# Recognition of a DUF6935 domain by a nanobody

The target, a bacterial DUF6935 domain-containing protein: MPCNLAELQALPEAVLDSPFKTAALTVAVLCAYEKDPDACMEMLNFLKGPAEVSTYEKGFIKERLSGKFYKTFSFFEGATPENGYKPNTPYVIRVSENPYSFDEENWATLYVTSGGADHPRPIKLRKKPSAGQWFLNDIQCLADIRVPIAEDPWA

The starting nanobody: DVQLVESGGGLVQPGGSLRLSCAYSGSGFRLLSVDWYRQAPGKERELVAGIRIDADTGADSTNYADSVKGRFTISRDSAKNTVYLQMNSLKPEDTAVYYCNAEALYTFYLAKYWGQGTQVTVSS

The site combined a strand, I93 to E97 of the target, with a helical surface bearing E13, F20, A24 and L25. The binder's CDR3 lay along the strand, hydrogen-bonding backbone to backbone through F108, L110 and K112, while its aromatic side chains met the helical surface. Residues are numbered sequentially along each chain, with no antibody scheme.

All structures and binding outcomes here were computed rather than measured. Each trial modified the best design so far, called the baseline.

## Trial 1: Y109->R

Predicted affinity following Y109->R fell sharply from the baseline. The tyrosine had rested against target F20, A24 and I93, whereas the variant could not be placed reliably. A charged guanidinium group was probably a poor substitute for a ring on this nonpolar patch.

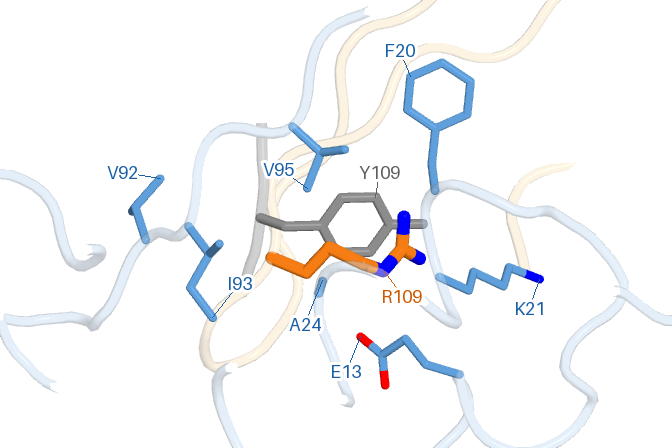
Y109->R near target F20, A24 and I93, with the old side chain gray, the new one orange and target residues blue. These views use one predicted model apiece and draw its polar contacts as dashes; the text counts only contacts that most of the models share.

## Trial 2: F108->L + L110->G + Y113->F

Relative to the baseline, F108->L + L110->G + Y113->F made the modelled interaction much weaker. Binder F108 had contacted target E13, A24, L25 and I93, L110 had lain against R94, and Y113 against F20. No dependable binding arrangement emerged. A smaller side chain at 108 and a more flexible backbone at 110 were possible causes, but the three replacements could not be separated.

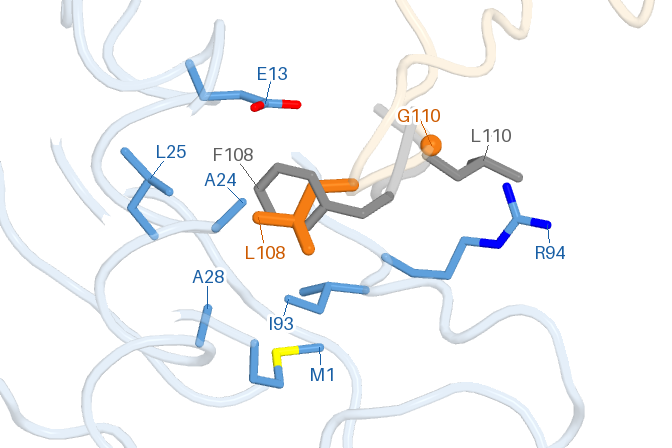
F108->L and L110->G beside target A24, L25, I93 and R94.

## Trial 3: L105->V

On this prediction, L105->V would make binding weaker. The leucine had reached target V92; valine, one carbon shorter, made no persistent contact. Binder L110 picked up a contact with V92, apparently without making good the loss.

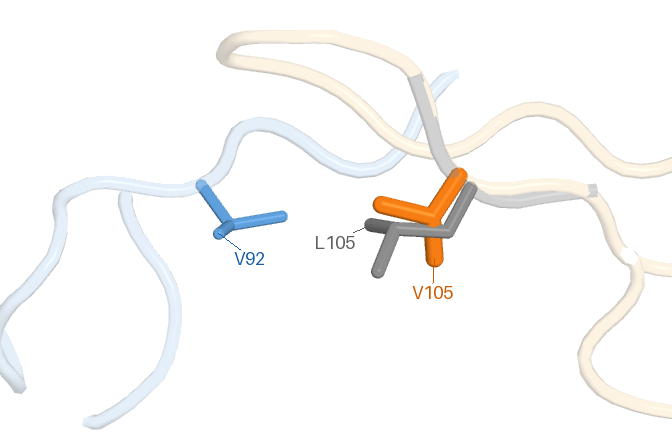
L105->V beside target V92.

## Trial 4: F108->L + L110->Y + Y113->D

Computed affinity following F108->L + L110->Y + Y113->D dropped far below the baseline, and the binder's position became uncertain. The set removed the ring lying against target A24, L25 and I93, added bulk beside R94, and substituted a carboxylate for the ring that had met F20. F108->L was shared with trial 2, which made it a suspect without isolating it.

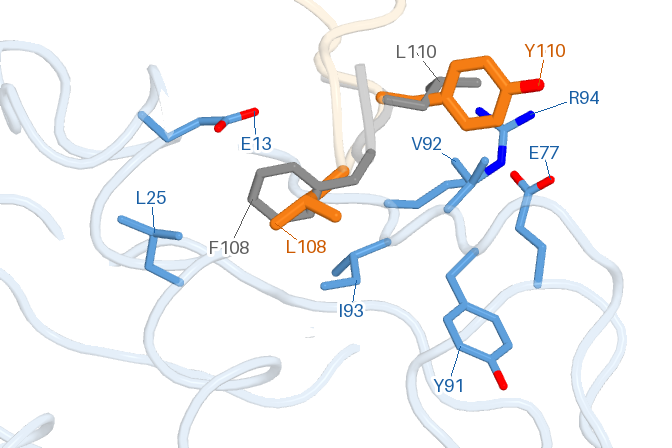
F108->L and L110->Y near target L25, V92, I93 and R94.

## Trial 5: F108->D

Relative to the baseline, F108->D made the predicted interaction far weaker. The phenylalanine's contacts with target E13, A24, L25 and I93 gave way to a complex with no reliable geometry. In the same location, aspartate would cover little nonpolar surface and bring negative charge near E13. This single replacement pointed to F108 as an anchor.

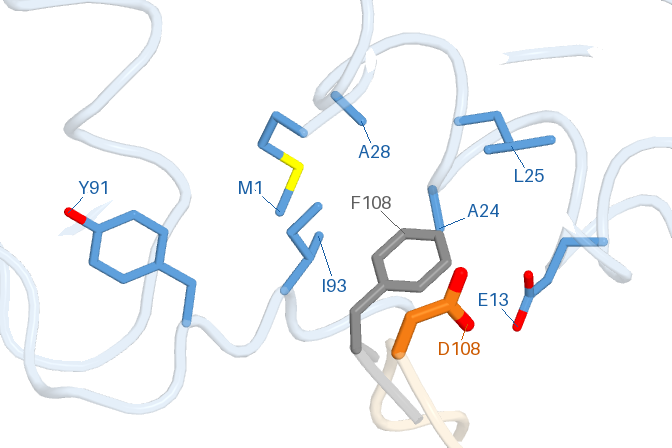
F108->D, laid onto the earlier design's pose, among target E13, A24, L25 and I93.

## Trial 6: T107->R

On this prediction, T107->R would make binding stronger. Threonine had formed a hydrogen bond with target E13, and arginine formed a salt bridge with it. The longer side chain could still donate hydrogen bonds and also complemented the glutamate's charge, a likely source of the gain. This variant became the baseline.

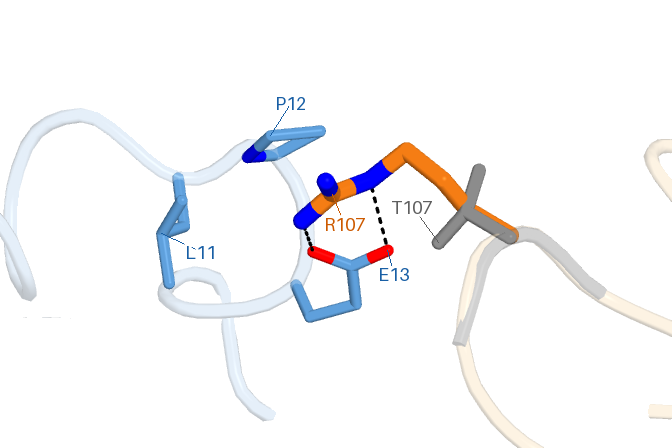
T107->R near target L11, P12 and E13.

## Trial 7: Y109->F + L110->F + Y113->F

Modelled affinity following Y109->F + L110->F + Y113->F decreased from the baseline. All three positions kept their partners, while binder F109 added target K21 and F110 added V92. The contacts therefore did not explain the decline. The loss of two hydroxyl groups or the larger side chain at 110 might have contributed.

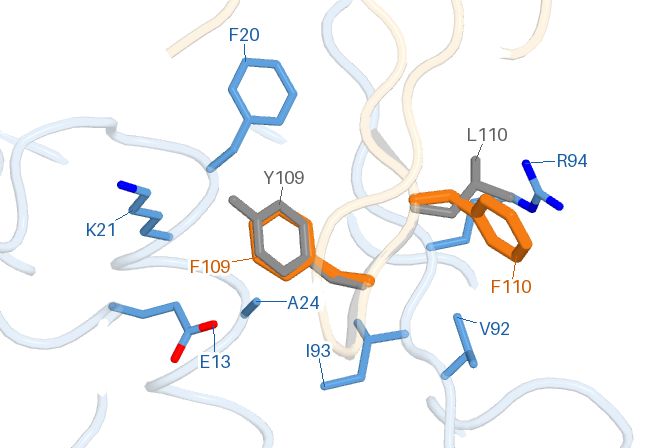
Y109->F and L110->F near target F20, K21, A24, V92 and R94.

## Trial 8: Y106->F

Relative to the baseline, Y106->F left the computed interaction about equally strong. Neither ring made lasting contact with the target, so the hydroxyl presumably had little to contribute. The baseline kept its tyrosine.

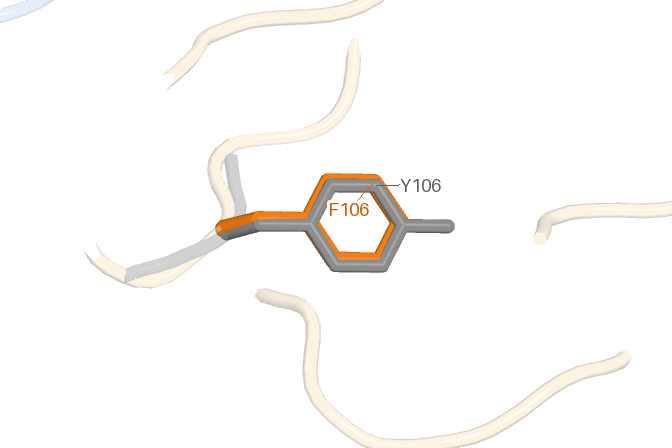
Y106->F, with no target residue close enough to be drawn.

## Trial 9: R107->M

On this prediction, R107->M would make binding much weaker. The salt bridge to target E13 disappeared, and methionine only grazed that residue. Binder F108 gained a contact with target M1, which did not compensate. Methionine is long and flexible like arginine, suggesting that the charged tip had mattered more than reach alone.

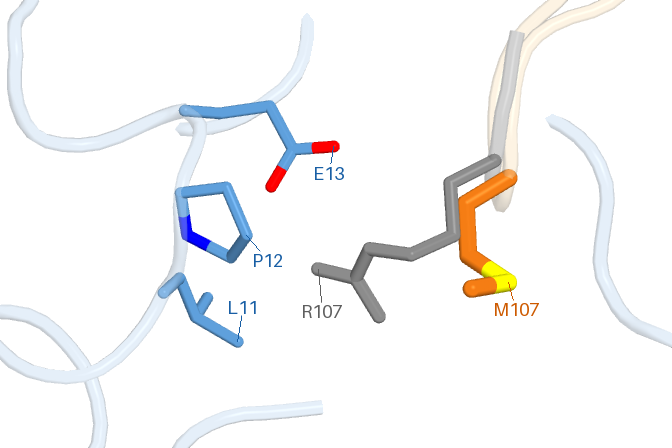
R107->M near target L11, P12 and E13.

## Trial 10: R107->F

Predicted affinity following R107->F decreased from the baseline. The ring made only marginal contact with target E13 and could not replace the salt bridge. Both nonpolar replacements thus supported the need for a polar partner, although the contacts did not reveal why phenylalanine cost less than methionine.

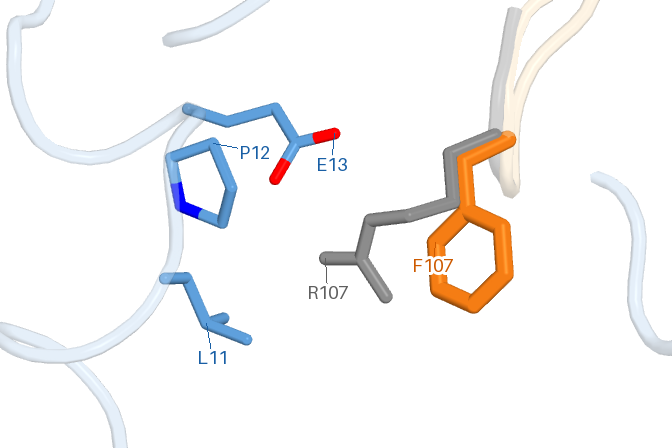
R107->F near target L11, P12 and E13.

## Trial 11: L110->I

Relative to the baseline, L110->I made the modelled interaction stronger. Isoleucine kept the backbone hydrogen bonds to target I93 and V95 and the contact with R94, and also touched V92. Beta-branched residues favor extended backbones, which may have helped the strand pairing. The added contact was an uncertain explanation, since F110 had also made it in trial 7. I110 was carried forward.

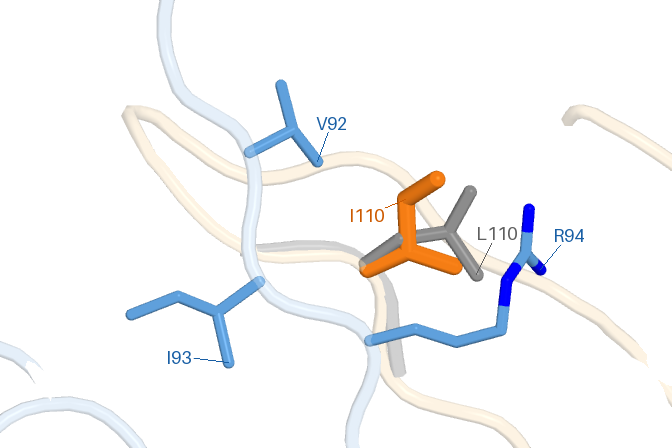
L110->I beside target V92, I93 and R94.

## Trial 12: R107->K + F108->R + I110->F

On this prediction, R107->K + F108->R + I110->F would make binding far weaker. In the baseline, binder R107 had touched target P12 and bridged to E13, F108 had met the A24, L25 and I93 surface, and I110 had lain against V92 and R94. The variant could not be positioned with confidence. Lysine preserved the charge at 107, so a charge in place of the F108 ring was the likelier problem, though it was not isolated.

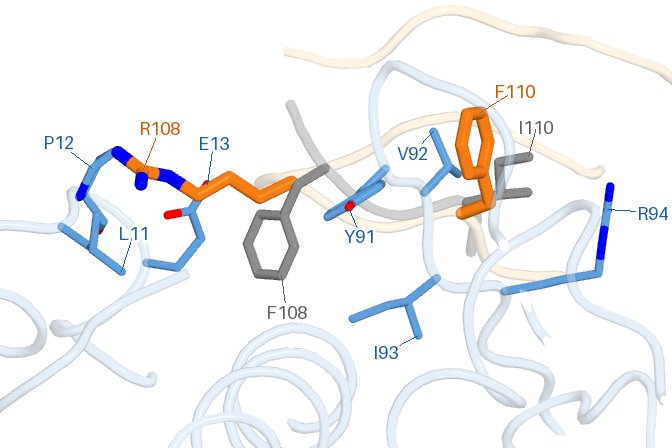
F108->R and I110->F, laid onto the earlier design's pose, near target E13, V92, I93 and R94.

## Trial 13: E103->W

Computed affinity following E103->W fell below the baseline. The glutamate had formed a salt bridge with target R94, whereas tryptophan simply lay against it. Aromatic rings can associate well with arginine, but here the opposite charge appeared to be worth more.

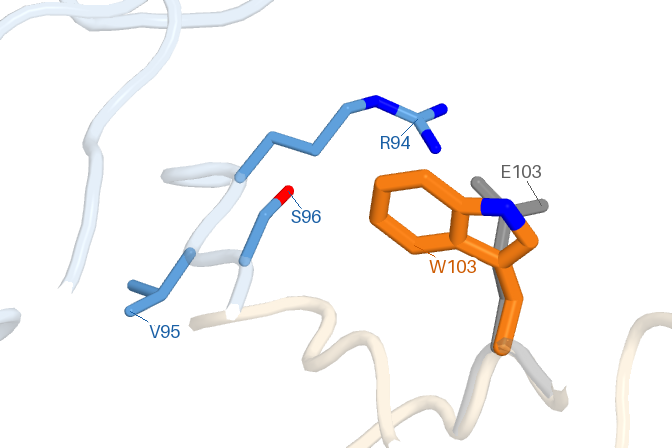
E103->W near target R94, V95 and S96.

## Trial 14: L32->R + I110->S + A111->G

Relative to the baseline, L32->R + I110->S + A111->G made the predicted interaction stronger. In the binder's CDR1, L32 had made no sustained contact, but arginine formed a salt bridge with target E77. Binder S110 gave up the side-chain contacts with V92 and R94 while keeping the backbone bonds to I93 and V95. G111 only brushed target F20 and V95, where alanine had rested on F20, and binder L105 was again seen against V92.

Two pairs of like charges also appeared: binder R32 near target R94, and binder E103 near target E77. Because each of these residues also had an oppositely charged partner, the four may have formed a favorable network. No replacement could be credited alone, and all three entered the baseline.

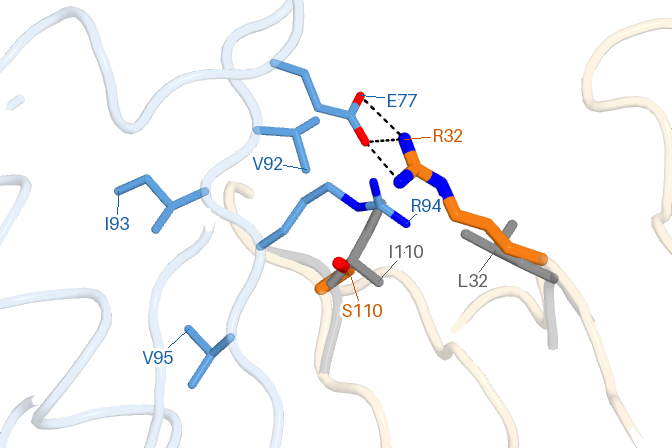
I110->S and L32->R near target E77, I93, R94 and V95.

## Trial 15: L105->F + R107->Y + Y109->G

On this prediction, L105->F + R107->Y + Y109->G would make binding much weaker. The set enlarged the side chain facing target V92, removed the charge paired with E13, and deleted the ring against F20, K21, A24 and I93. No trustworthy placement resulted. Earlier single replacements had shown all three positions to be sensitive, so any could have contributed.

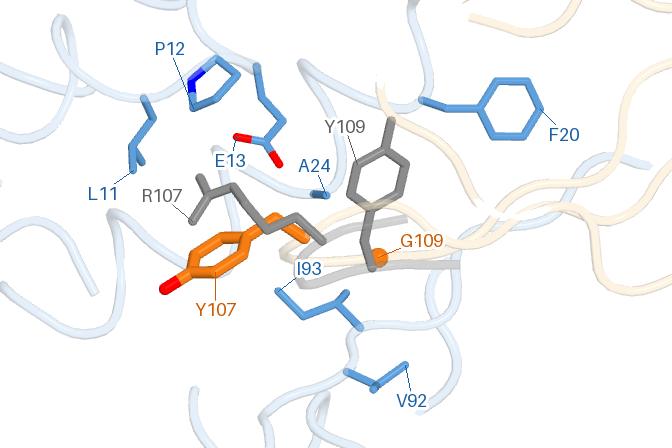
Y109->G and R107->Y near target E13, F20, A24 and I93.

## The final design

The best design came from trial 14: DVQLVESGGGLVQPGGSLRLSCAYSGSGFRLRSVDWYRQAPGKERELVAGIRIDADTGADSTNYADSVKGRFTISRDSAKNTVYLQMNSLKPEDTAVYYCNAEALYRFYSGKYWGQGTQVTVSS

It differed from the start by L32->R + T107->R + L110->S + A111->G. Its predicted binding was far stronger, and its interface was modelled with confidence.

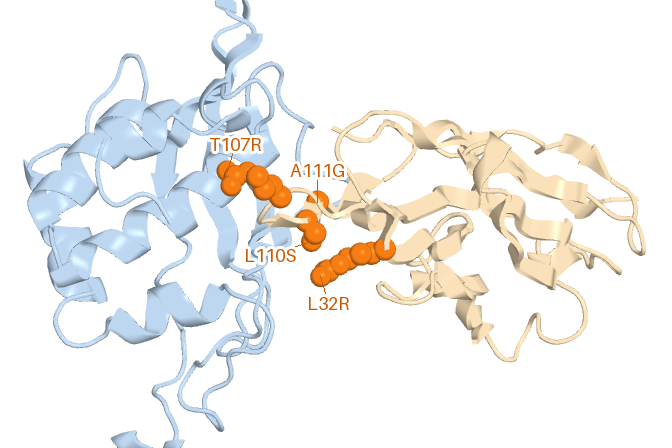
The final complex, with the target pale blue, the binder pale orange and the side chains that differ from the start as orange spheres.

## What the target wants from a binder

The predictions favored a CDR3 paired with the target's I93 to E97 strand through the backbones of binder residues 108, 110 and 112, with aromatic side chains covering the neighboring nonpolar surface. Binder F108 suited target A24, L25 and I93, and Y109 suited F20, A24 and I93. Y113 also met F20 but was never changed alone. Leucine at binder 105 served target V92 better than valine.

Around this core, the predictions favored complementary charges: binder R107 for target E13, E103 for R94 and, less certainly, R32 for E77. Binder position 110 accepted isoleucine, and serine alongside two other replacements, so its backbone bonds seemed more important than its bulk. Position 106 tolerated the loss of its hydroxyl.

The changes to avoid, on these predictions, were charged side chains at binder 108 or 109, shortening at 105, and nonpolar replacements for the salt-bridging residues at 103 and 107.